Designing a minibinder against an Acetobacter DUF551 protein

The target is a DUF551 domain-containing protein from Acetobacter.

Target sequence: MTDPRIEALITAAQAEGLSFKHAISGDDDQTIAARILAAADAAAWRPLVKFPPPSNAVLIKSEQGGEKHYAVAKWDLKIDAWRNEDQMYSPRYFTQWQPLGGEIGA

Starting binder sequence: MRIKLKDLPPEERRRIERMLASLGLSEKDIESIYQRERPISKNMTDYLVTIRIRNKFRRTLSYHYLVEKQ

This is the structural model for those sequences.
């Protein structure tokens, strides 16, 4: 399944008079746009050690041995861990967080 | 595999103890603790700790943690 944001990014860039070309590699616009979106997505993740999370639920990510795991949890200051009801996760298990979708643009 | 709290790494044990305290519980309220391990790579293992509480609601708590060796 193709990421629909690729065509949207290319279209928006064209409307601004920009194009994605890589003079050395010859990569096409879709390949370059996908790399830009991947970089933006990676930058949206905040390391827990540097950016304290808010008290509300956030999206958390673990990336170990090439496996990616996601959950929704709150940072519980009393237990010093991620928590969702009776489930808790070590901060060394889930090391990154971001606000839940739609909240960044609100 | 069945374990006891003392078998856990100190940091992970402390977090479980704090979770119990947050619920008004202590180590004496634990009926059983099971730990399942899943190797992810040769130097990284995922652990799931399942804690059964001694009460009529049969409450179960879980804790995921990771150990990286070498």
């Amino acid at each position: 399944m193709t990421d629909p944001r690729i065509e949207a990014l290319i279209t928006a860039a064209q409307a601004e008079g920009l194009s994605f070309k890589h003079a050395i590699s010859g990569d096409d616009d879709q390949t370059i746009a996908a790399r830009i979106l991947a970089a933006a997505d990676a930058a949206a993740w905040r390391p827990l050690v540097k950016f304290p999370p808010p008290s509300n639920a956030v999206l958390i990510k673990s990336e170990q041995g090439g496996e990616k795991h996601y959950a929704v949890a709150k940072w519980d200051l009393k237990i010093d861990a991620w928590r969702n009801e009776d489930q808790m996760y070590s901060p060394r298990y889930f090391t990154q967080w971001q606000p839940l979708g739609g909240e960044i643009g609100a | 595999m069945r374990i006891k709290l003392k078998d856990l790494p100190p940091e992970e044990r402390r977090r479980i103890e704090r979770m119990l305290a947050s619920l008004g519980l202590s180590e004496k309220d634990i009926e059983s603790i099971y730990q399942r391990e899943r190797p992810i790579s040769k130097n990284m293992t995922d652990y799931l700790v399942t804690i059964r509480i001694r009460n009529k609601f049969r409450r179960t708590l879980s804790y995921h943690y990771l150990v990286e060796k070498q």

All structures and binding effects here are computed predictions, untested by experiment.

The first variant, Ser62Asn with Tyr63Lys in the binder's third strand, comes out far behind the starting design in the prediction. Originally, Ser62 makes backbone hydrogen bonds with target Asp86 and Met88, while Tyr63 lies against target Met88, Tyr89 and Ser90. The variant has no reliable bound model, so disrupted strand pairing is only a possible explanation.

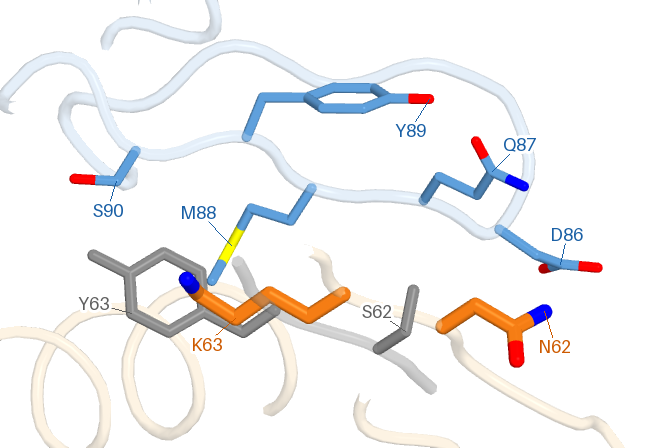
Ser62Asn and Tyr63Lys beside target Asp86 through Ser90, with old side chains gray, new ones orange and target residues blue. Here and below, any dashes link polar atoms that lie close in one sampled model; the text follows the consensus of the predictions, so the two can differ.

Tyr47His with Tyr65Glu is expected to enhance affinity. Position 47, in the second strand, makes no lasting target contact either way. In the third, Tyr65 only grazes target Ser90 and Tyr93, whereas Glu65 hydrogen-bonds to Ser90 and forms a salt bridge with target Arg92. This charge pairing probably outweighs losses such as binder Arg38's salt bridge to target Glu67. Both changes carry forward in the new incumbent, the best design so far.

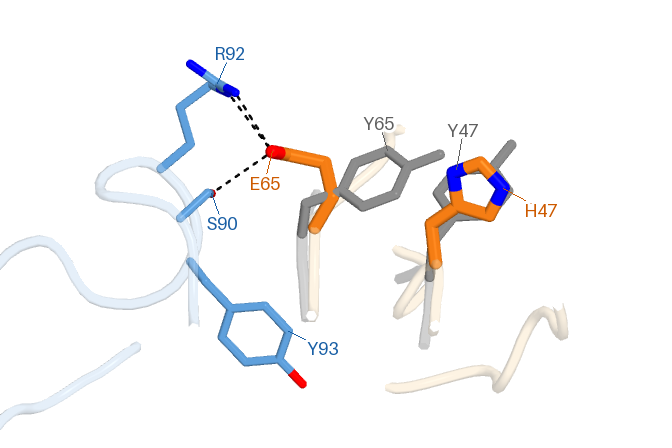
Tyr65Glu and Tyr47His, with target Ser90, Arg92 and Tyr93.

Asp46Tyr with His64Asp falls far behind in the prediction. In the second strand, Tyr46 still touches target Tyr93 but lacks Asp46's hydrogen bond to it. In the third, Asp64 keeps backbone pairing with target Met88 but loses His64's contact with Tyr93. Both changes plausibly loosen the hold on that ring.

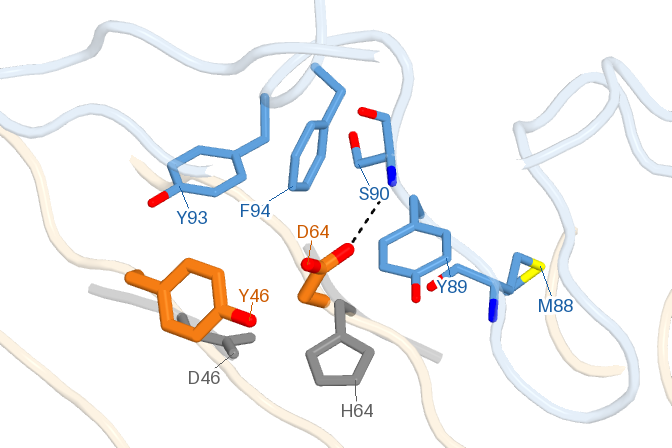
His64Asp and Asp46Tyr, with target Met88, Tyr89, Ser90 and Tyr93.

Met19Tyr with Leu61Gln is expected to reduce affinity sharply. The incumbent's Met19, in the first helix, nestles against target Ile79, Arg83, Asp86 and Met88, and its third-strand Leu61 rests on Asp86. No dependable complex emerges, though a rigid ring may fit poorly where a flexible chain sat.

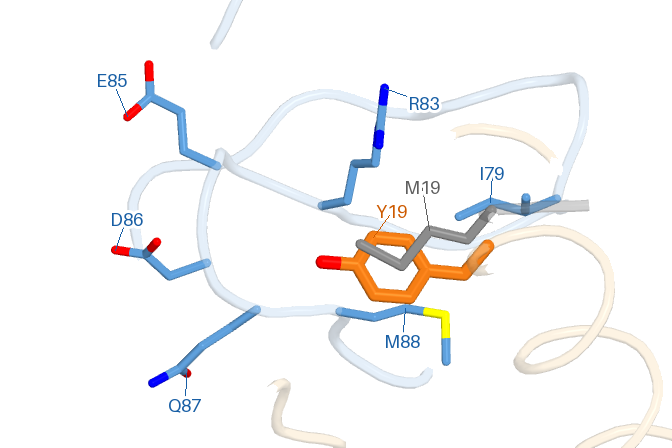
Met19Tyr, with target Ile79, Arg83, Asp86 and Met88.

Ile16His with Arg38His leaves predicted affinity about the same. In the first helix, His16 leans on target Met88, which Ile16 only brushed. In the first strand, His38 gives up Arg38's marginal contact with target Tyr93. These small differences may cancel, and the incumbent stays.

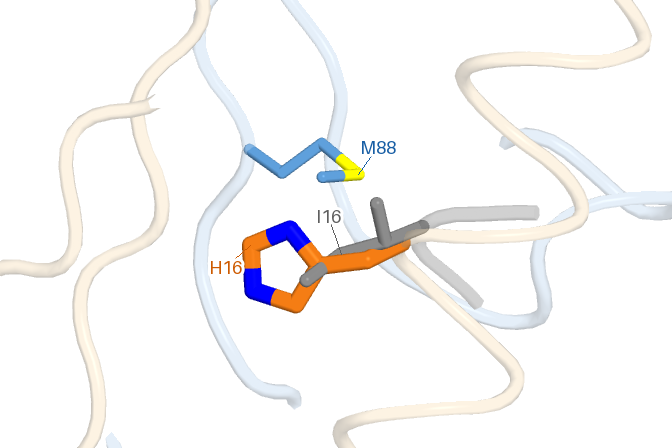
Ile16His beside target Met88.

With Ile40Gln and Tyr63Met, the design comes out far behind in the prediction. The incumbent's first-strand Ile40 sits against target His69 and Tyr93, and its Tyr63 against target Met88 and Ser90. Losing a branched hydrophobe or an aromatic ring could weaken this packing, but the variant's placement is too uncertain to tell.

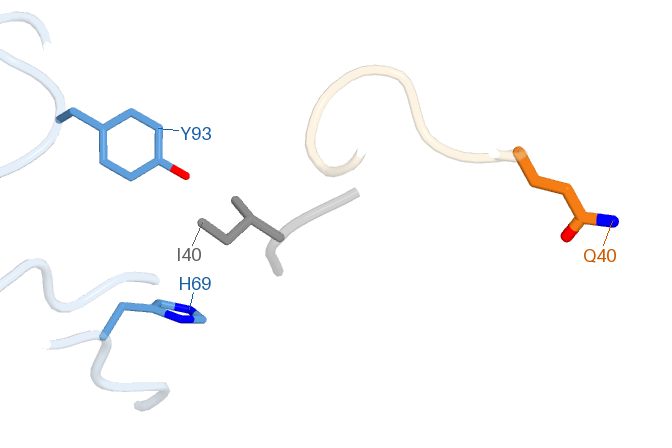
Ile40Gln laid onto the incumbent's pose, with target His69 and Tyr93.

A large loss of affinity is expected from Met44Leu with Glu65Tyr. In the second strand, Leu44 loses Met44's contact with target Gln64. Tyr65 again only skims the target, forfeiting the bonds to its Ser90 and Arg92. The binder shifts, and its Arg15 releases target Asp80. This fits a preference for glutamate at 65, although Leu44 may share responsibility.

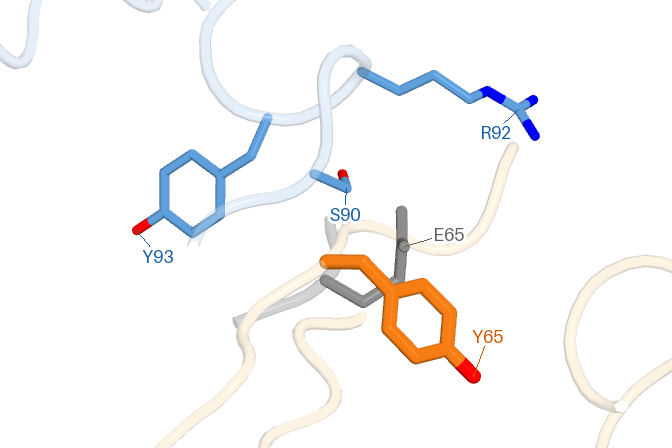
Glu65Tyr, with target Ser90, Arg92 and Tyr93.

Asp46Ser with Leu66Ile also lands far behind in the prediction. In the third strand, Ile66 retains Leu66's contacts with target Gln64 and Tyr93, but Ser46 scarcely reaches Tyr93. Both replacements of binder Asp46 have now lost the hydrogen bond, suggesting that its carboxylate suits the tyrosine.

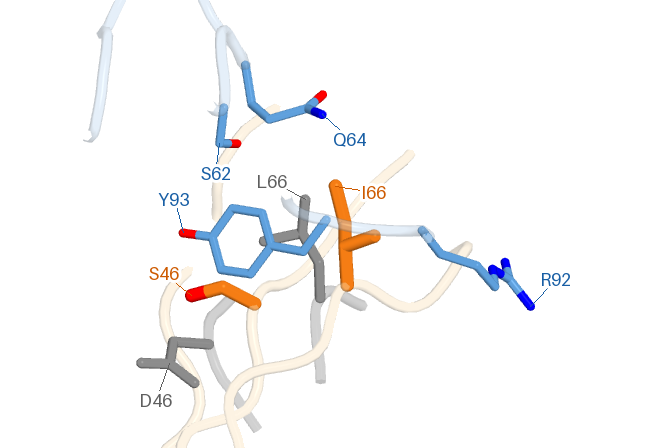
Leu66Ile and Asp46Ser, with target Gln64, Arg92 and Tyr93.

Thr60Lys with Glu65Asn, both in the third strand, is expected to reduce affinity greatly. The incumbent's Thr60 hardly meets target Asp86, while its Glu65 engages target Ser90 and Arg92. Neutral asparagine cannot form the salt bridge, a plausible cause, though no convincing bound arrangement is found.

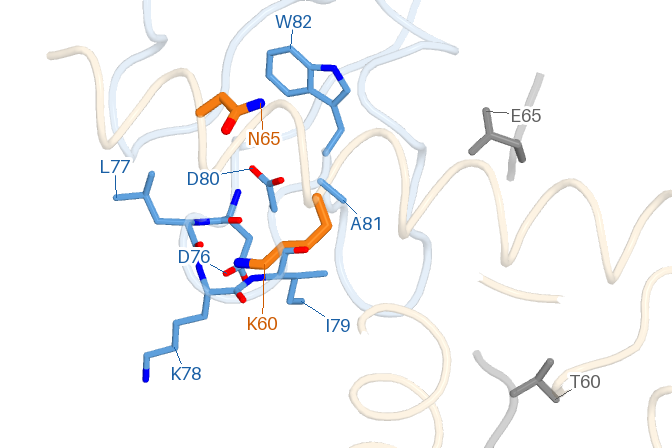
Thr60Lys and Glu65Asn laid onto the incumbent's pose, with target Asp76 through Trp82.

The prediction puts Ser41Ala with Leu66Thr far behind. In the incumbent, first-strand Ser41 touches target Gln64, and Leu66 covers both Gln64 and target Tyr93. Smaller side chains might leave this patch poorly covered, but the new contacts cannot be modeled with confidence.

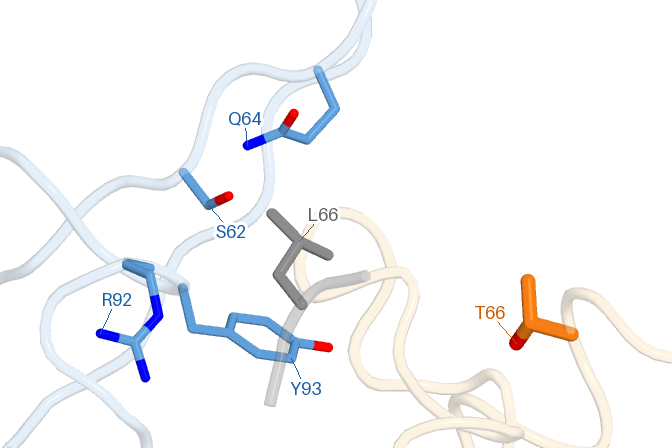
Leu66Thr laid onto the incumbent's pose, with target Gln64, Arg92 and Tyr93.

Leu61Asn with His64Met brings a steep drop in expected affinity and no trustworthy complex. The incumbent's Leu61 rests on target Asp86, while its His64 pairs with the backbone of target Met88 and Ser90 and lies against Tyr89 and Tyr93. Histidine's ring may suit those tyrosines, or asparagine may be a poor substitute for leucine's nonpolar bulk.

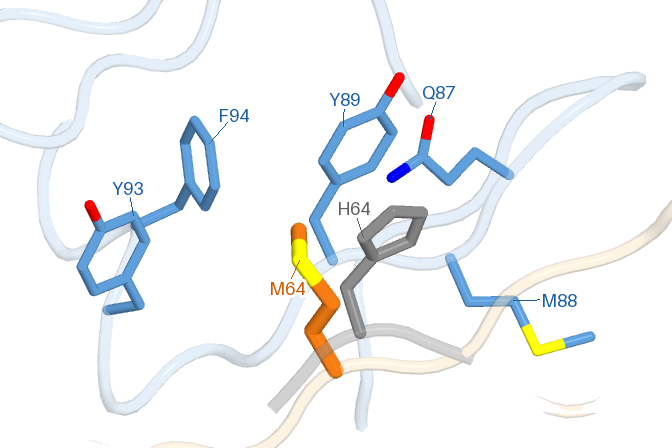
His64Met, with target Gln87, Met88, Tyr89 and Tyr93.

Met19Arg with Ser22Gln, both in the first helix, comes out ahead in the prediction. Arg19 keeps methionine's packing against target Arg83 and Met88, gives up Ile79 and Asp86, and hydrogen-bonds to the backbone of target Glu85. Its long chain and polar tip apparently compensate for the like charge of Arg83. Gln22 hydrogen-bonds to target Asp76, where Ser22 bonded to Arg83, and binder His64 gains a hydrogen bond to target Gln87. Both changes join the incumbent.

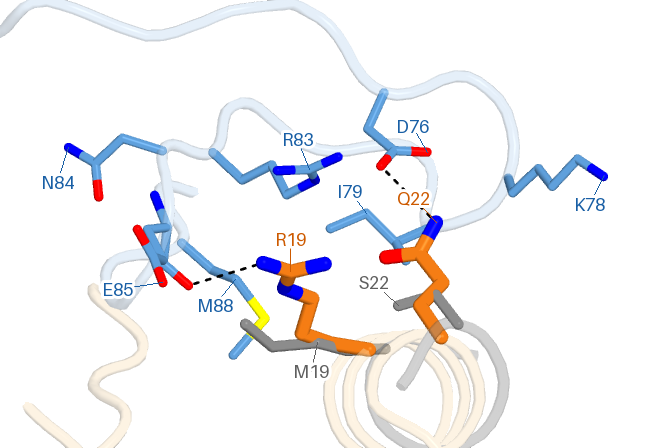
Met19Arg and Ser22Gln, with target Asp76, Ile79, Arg83, Glu85 and Met88.

Arg19Met with Gln35Arg is expected to reduce affinity. Met19 recovers its earlier packing but loses the bond to target Glu85, and binder Gln22 now bonds to target Arg83. Position 35, in the first strand, stays clear of the target, so the loss probably reflects the value of Arg19.

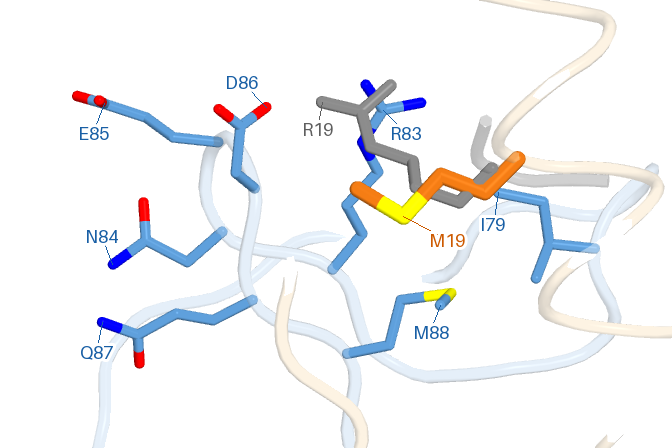
Arg19Met, with target Ile79, Arg83, Glu85, Asp86 and Met88.

Met1Ser with Ser62Thr comes out about level in the prediction and is not kept. The binder's first residue has no stable target contact in either form. Thr62 preserves serine's backbone hydrogen bonds with target Asp86 and Met88, consistent with threonine's comfort in strands.

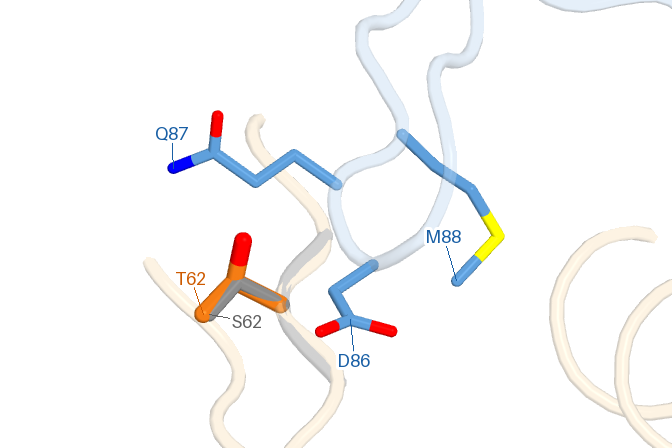
Ser62Thr beside target Asp86, Gln87 and Met88.

Expected affinity is likewise little changed by Asn55Pro with Ser62Thr. Loop position 55 remains off the interface, and Thr62 maintains the pairing. Binder Arg19 gains a salt bridge to target Glu85, while binder His64 loses its bond to target Gln87. The incumbent stands.

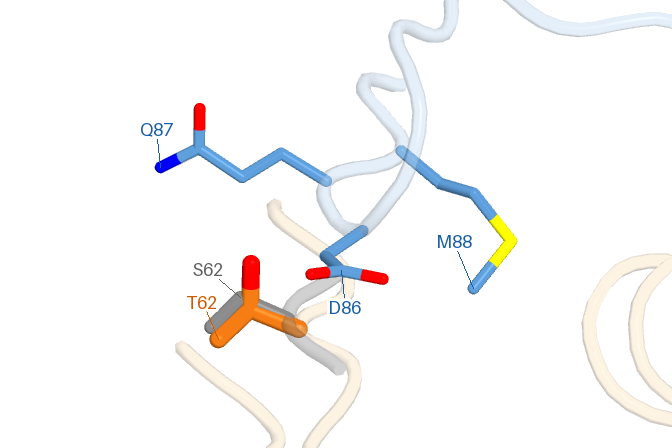
Ser62Thr, with target Asp86 through Met88.

Arg58Gly with Ser62Thr ends up far behind in the prediction. Loop position 58 has no persistent target contact before or after, and Thr62 keeps its pairing while also touching target Gln87. Yet the binder shifts, and its Arg15 loses a hydrogen bond to target Asp80. Since Thr62 is tolerated in other variants, suspicion falls on glycine loosening the loop, which the contacts alone cannot establish.

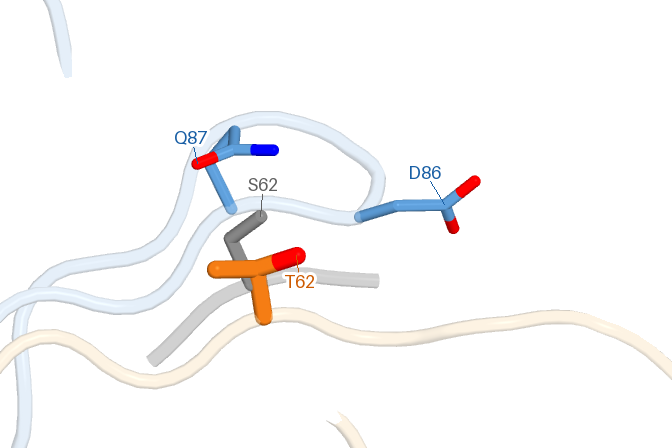
Ser62Thr, with target Asp86 and Gln87.

The best design overall carries Met19Arg, Ser22Gln, Tyr47His and Tyr65Glu. It comes out ahead of the start in the prediction, with a confidently modeled interface.

Final binder sequence: MRIKLKDLPPEERRRIERRLAQLGLSEKDIESIYQRERPISKNMTDHLVTIRIRNKFRRTLSYHELVEKQ

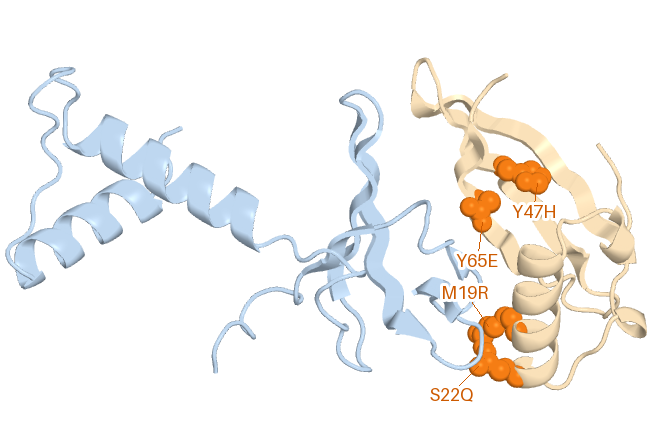
The final complex, with the target pale blue, the binder pale orange and side chains differing from the start as orange spheres.

For this target, the predictions favor a binder strand whose positions 62 and 64 pair with the backbone of target Asp86, Met88 and Ser90. Serine or threonine suits binder position 62, alongside Leu61, Tyr63 and His64. Glutamate at 65 complements target Ser90 and Arg92. Around target Tyr93, the favored binder residues are a hydrogen-bonding Asp46 and the hydrophobic Ile40 and Leu66, which also cover target Gln64.

On the binder's helix, the predictions favor long, polar side chains: Arg15 for target Asp80, Arg19 for target Met88 and the Glu85 backbone, and Gln22 for target Asp76. They argue against losing the acids at binder positions 46 and 65, replacing the rings at 63 and 64, or placing tyrosine at 19 or glycine at 58. Because every change is tested with a partner, these individual preferences remain inferences.